A histidine projects from a helix in the STAS domain of the guinea pig sodium-independent sulfate anion transporter, the target of this nanobody. All structures and outcomes here come from computation, and none has been measured.

Target sequence: VLILQLASGLHFPAIETLRDIVLSRALEVTSPRPAVLECSHVCSIDYTVVLGLAGLLEDFRKQGVSLVFSGLQAPVLHTLLAADLKGFQNFPTLEKAEQYVRQE

Starting nanobody: EVQLVESGGGLVQPGGSLRLSCAASGFTFSDYEMSWVRQAPGKGLEWVATIYTDESTKDYVDSVQGRFTISRDNAKKSLYLQMNSLRAEDTAVYYCARHEYDEEYEAYTRLKRGQGTLVTVSS

Numbering is sequential along each chain, not by an antibody scheme. The histidine, target His78, initially meets binder Trp47, Thr50 and His99. The binder's CDR3 loop also reaches the target strand from Gln89 to Phe91 and the helix carrying Lys96 and Tyr100. Each mutant is built on the running best.

## Mutant 1

The way I read the prediction, aspartate 59 to asparagine, histidine 99 to leucine and arginine 110 to asparagine together are a large loss for binding. Binder His99 lies against target His78 beforehand, while the other two only graze the target. That makes position 99 the likeliest cause, but the mutant cannot be placed reliably on the target.

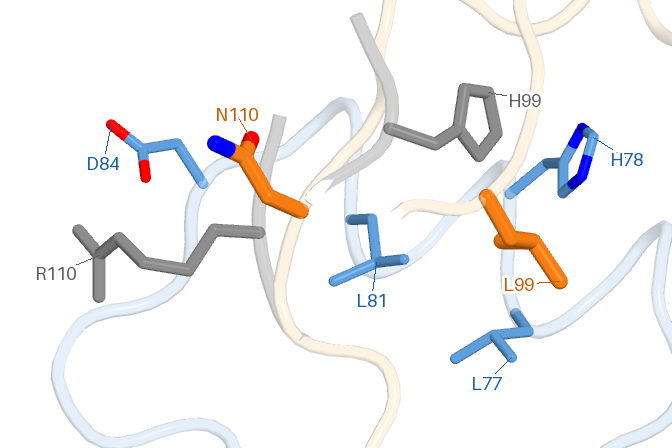
Histidine 99 to leucine and arginine 110 to asparagine, with old side chains gray, new ones orange, and target Leu77, His78, Leu81 and Asp84 blue. Throughout, dashed lines are the polar contacts of just the one model drawn; the discussion ignores those that don't recur across predictions.

## Mutant 2

The double substitution of glutamate 104 to tyrosine and leucine 111 to valine compromises predicted affinity. Binder Leu111 spans target Leu81 and Ala82, whereas the shorter valine reaches only Leu81, and Tyr104 finds no lasting partner. Hydrogen bonds to target Gln89 and Asn90 also disappear, and new contacts elsewhere apparently fail to compensate.

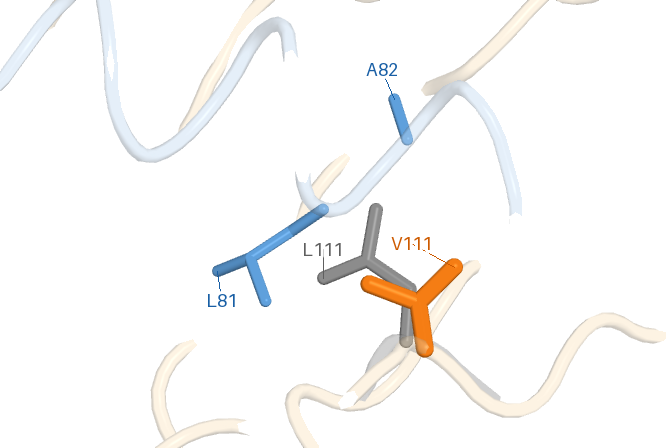
Leucine 111 to valine beside target Leu81 and Ala82.

## Mutant 3

Versus the running best, the variant with alanine 107 to valine and tyrosine 108 to serine is predicted to be the stronger binder. Where alanine only brushes the target, valine rests against its Gln89, Asn90 and Phe91. Binder Ser108 keeps a hydrogen bond to target Asn90, backbone to backbone. A closer fit along the strand may outweigh the contacts that binder Tyr105 loses there. Both substitutions carry forward.

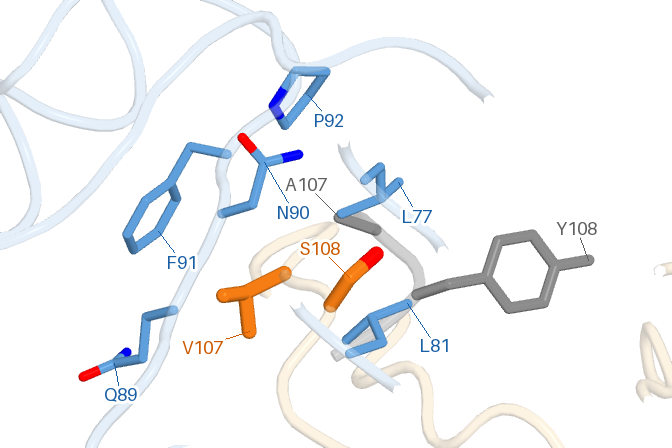
Alanine 107 to valine and tyrosine 108 to serine near target Gln89, Asn90 and Phe91.

## Mutant 4

Within CDR3, glutamate 106 to tryptophan with leucine 111 to phenylalanine strongly disfavors modelled binding. The first removes a salt bridge to target Lys96, and the second may crowd target Leu81 and Ala82. No dependable complex emerges to tell these effects apart.

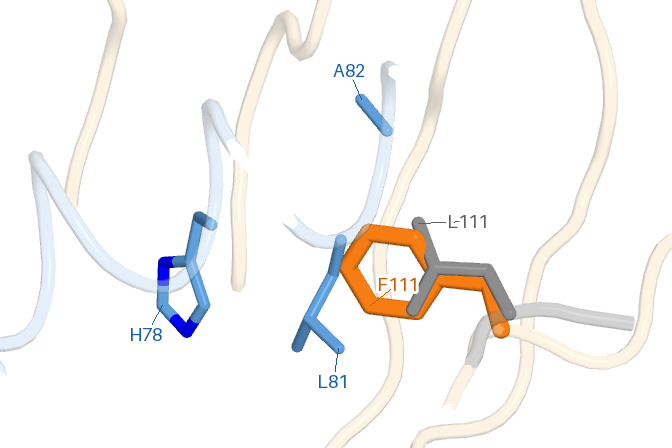
Leucine 111 to phenylalanine near target His78, Leu81 and Ala82.

## Mutant 5

Glutamate 55 to glycine with threonine 109 to serine is predicted to roughly preserve affinity. Binder position 55, in CDR2, has no stable target contact, and either side chain at 109 only skims the surface. Binder His99 slips off target His78, and binder Val107 off target Asn90, at no evident cost. Neither substitution is kept.

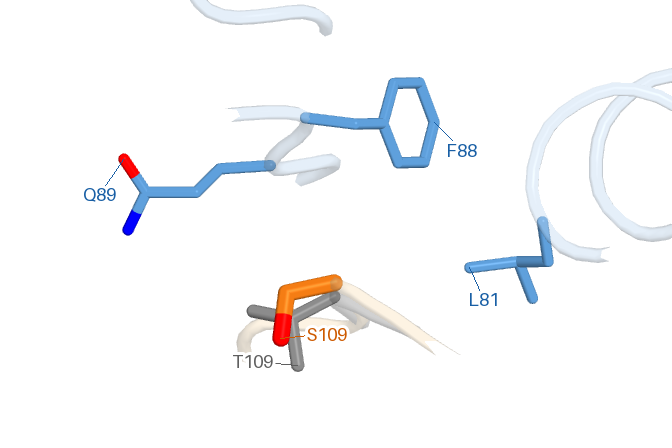
Threonine 109 to serine near target Leu81, Phe88 and Gln89.

## Mutant 6

As modelled, glutamate 106 to aspartate with serine 108 to tyrosine is a large loss for binding. Aspartate retains the charge and still touches target Pro92 and Lys96, but the salt bridge breaks, presumably because the side chain is one carbon shorter. Binder Tyr108 maintains the backbone bond to target Asn90, though its bulk may share the blame.

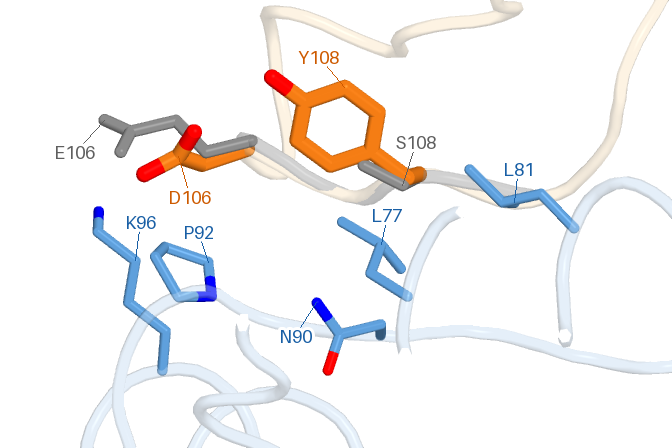
Glutamate 106 to aspartate and serine 108 to tyrosine near target Asn90, Pro92 and Lys96.

## Mutant 7

Combining histidine 99 to tyrosine, glutamate 106 to aspartate and serine 108 to tyrosine severely compromises predicted affinity. This adds a larger ring beside target His78 to the previous pair, and no credible bound arrangement remains. That pair already fares badly, so the cost of binder Tyr99 is uncertain.

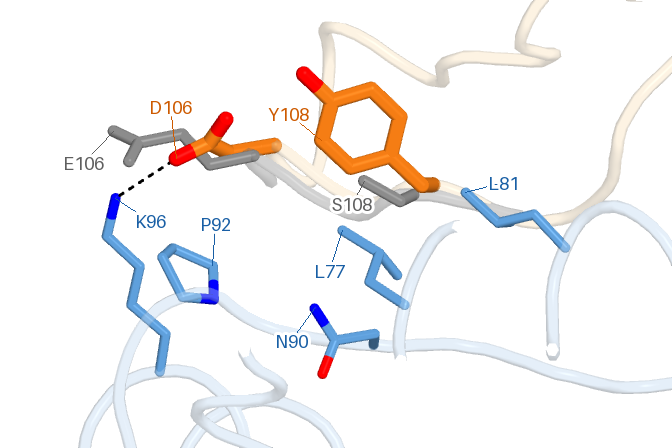
Serine 108 to tyrosine and glutamate 106 to aspartate with target Leu81, Asn90 and Lys96.

## Mutant 8

Versus the running best, the variant with valine 107 to leucine and serine 108 to tyrosine is expected to be a much weaker binder. Leucine covers the same strand residues as valine, and tyrosine keeps the backbone bond while adding contact with target Leu81. Binder Arg110 even gains a salt bridge to target Asp84, although binder His99 leaves target His78. These contacts do not explain so large a drop.

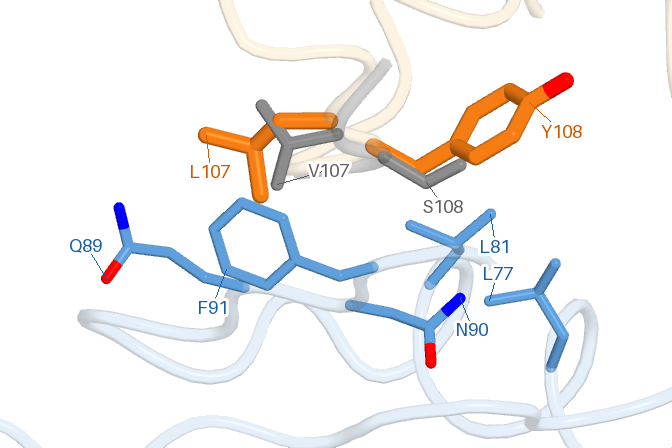
Valine 107 to leucine and serine 108 to tyrosine near target Leu81, Asn90 and Phe91.

## Mutant 9

Tyrosine 52 to valine in CDR2, with serine 108 to methionine in CDR3, strongly disfavors predicted binding. Valine cannot supply the hydrogen bond that binder Tyr52 makes to target His78 in the running best. Methionine preserves the backbone bond to target Asn90, but binder Glu106 loses its packing against target Lys96. Either substitution could be responsible.

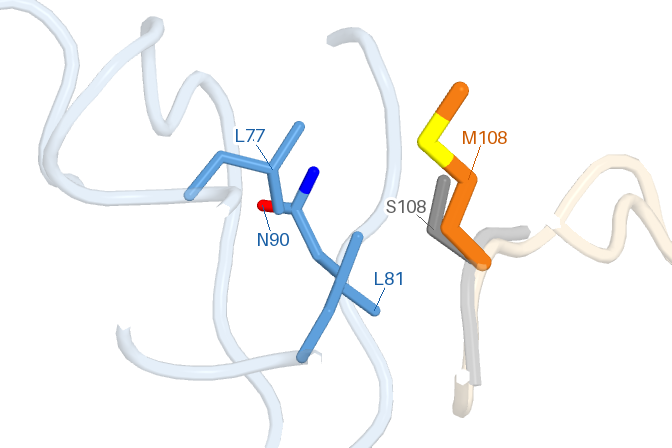
Serine 108 to methionine near target Leu77, Leu81 and Asn90.

## Mutant 10

Valine 107 to tryptophan with serine 108 to valine is predicted to reduce affinity slightly. Tryptophan spreads across target Leu77, Asn90, Phe91 and Pro92 and hydrogen-bonds to Asn90. This broad contact may nearly offset three losses: the backbone bond at binder position 108, the hydrogen bond to target His78 and the salt bridge to target Lys96.

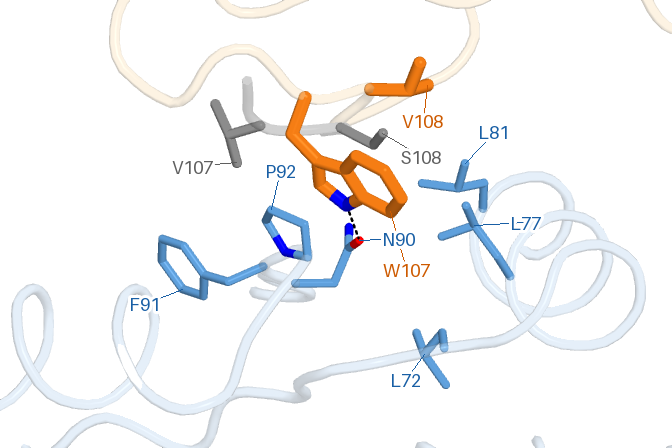
Valine 107 to tryptophan and serine 108 to valine near target Leu77, Asn90, Phe91 and Pro92, with the old binder overlaid on the new pose.

## Mutant 11

As I read the model, threonine 50 to histidine, aspartate 59 to serine and serine 108 to glycine are a large loss for binding. A histidine may crowd target His78 where binder Thr50 fits, and glycine may loosen the backbone that pairs with target Asn90. Without a trustworthy complex, both ideas remain conjecture.

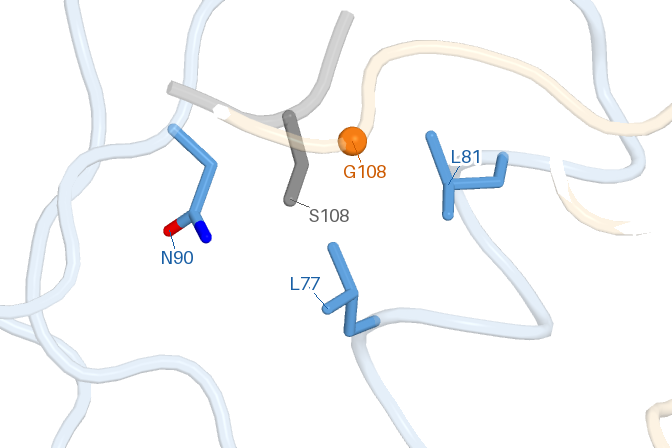
Serine 108 to glycine near target Leu77, Leu81 and Asn90.

## Mutant 12

The double substitution of tyrosine 105 to glutamine and valine 107 to glutamine slightly boosts predicted affinity. Binder Gln105 settles against target Tyr100, replacing a tyrosine with only glancing contacts. Binder Gln107 still lies along target Gln89 and Phe91 and adds a hydrogen bond to Gln89, which binder Thr109 now also meets. A long side chain with a polar tip seems to suit this partly polar, partly aromatic patch. Both substitutions carry forward.

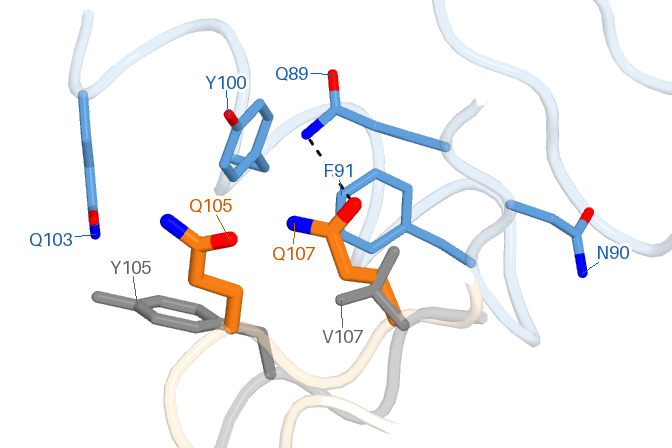
Tyrosine 105 to glutamine and valine 107 to glutamine near target Gln89, Phe91 and Tyr100.

## Mutant 13

Versus the running best, the variant with histidine 99 to alanine and leucine 111 to tyrosine is computed to be a far weaker binder. Alanine removes the ring that meets target His78, while tyrosine brings bulk and a hydroxyl to nonpolar target Leu81 and Ala82. Either might explain why no convincing complex forms.

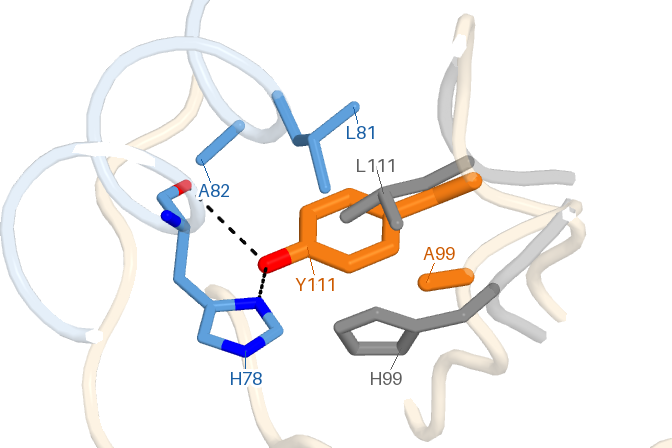
Histidine 99 to alanine and leucine 111 to tyrosine near target His78, Leu81 and Ala82.

## Mutant 14

Within CDR3, glutamine 105 to asparagine, threonine 109 to serine and arginine 110 to glycine together favor predicted binding. Binder Asn105 stays against target Tyr100, Ser109 gives up packing against target Gln89, and position 110 remains peripheral. Binder His99 also loses its packing against target His78. The contacts do not explain the gain, though smaller residues might let the loop settle more easily. All three are kept.

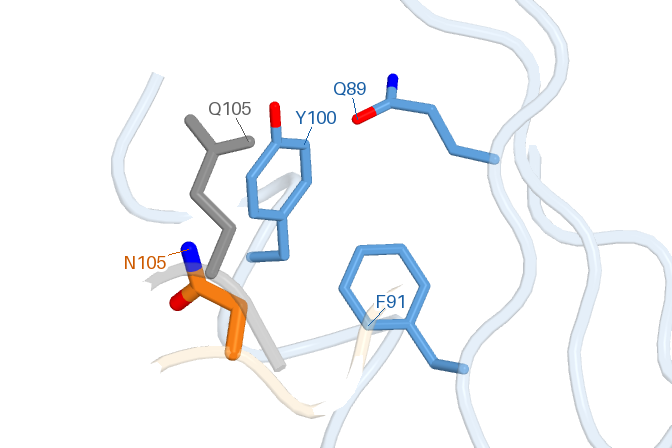
Glutamine 105 to asparagine near target Gln89, Phe91 and Tyr100.

## The resulting design

Mutant 14 is the overall best: EVQLVESGGGLVQPGGSLRLSCAASGFTFSDYEMSWVRQAPGKGLEWVATIYTDESTKDYVDSVQGRFTISRDNAKKSLYLQMNSLRAEDTAVYYCARHEYDEENEQSSGLKRGQGTLVTVSS

It differs from the start at Asn105, Gln107, Ser108, Ser109 and Gly110. Its predicted binding is far better, with moderate confidence in the modelled interface.

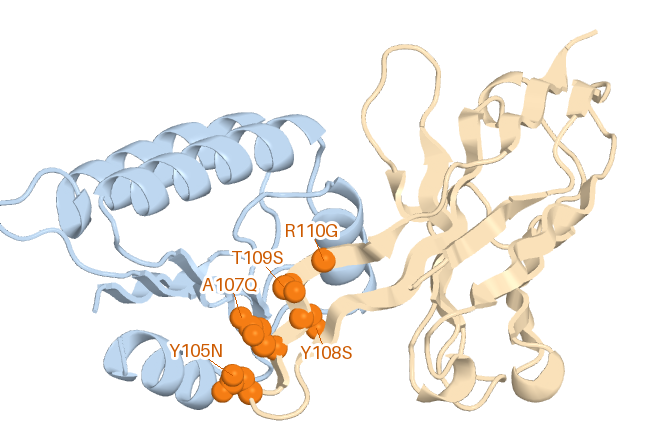
The final complex, with the target pale blue, the binder pale orange and side chains that differ from the start as orange spheres.

## What this target wants

At the target's His78 helix, the predictions favor surrounding the histidine with binder Trp47, a compact Thr50 and a hydrogen-bonding Tyr52. Aliphatic binder Leu111 covers target Leu81 and Ala82, with binder Val37 also on Ala82, and binder Arg113 pairs with nearby target Asp84. The framework residues among these remain untested.

Along CDR3, they favor an amide at 105 against target Tyr100, a glutamate at 106 long enough to pair with target Lys96, and a side chain at 107 that both packs and hydrogen-bonds at target Gln89. Serine is preferred at 108, its backbone paired with target Asn90, followed by small residues at 109 and 110.

The predictions argue against shortening or neutralizing binder Glu106, putting valine or an aromatic ring at 111, and replacing Ser108 or His99, even though His99's packing appears dispensable. Every mutant combines substitutions, so each preference at a single position is an inference.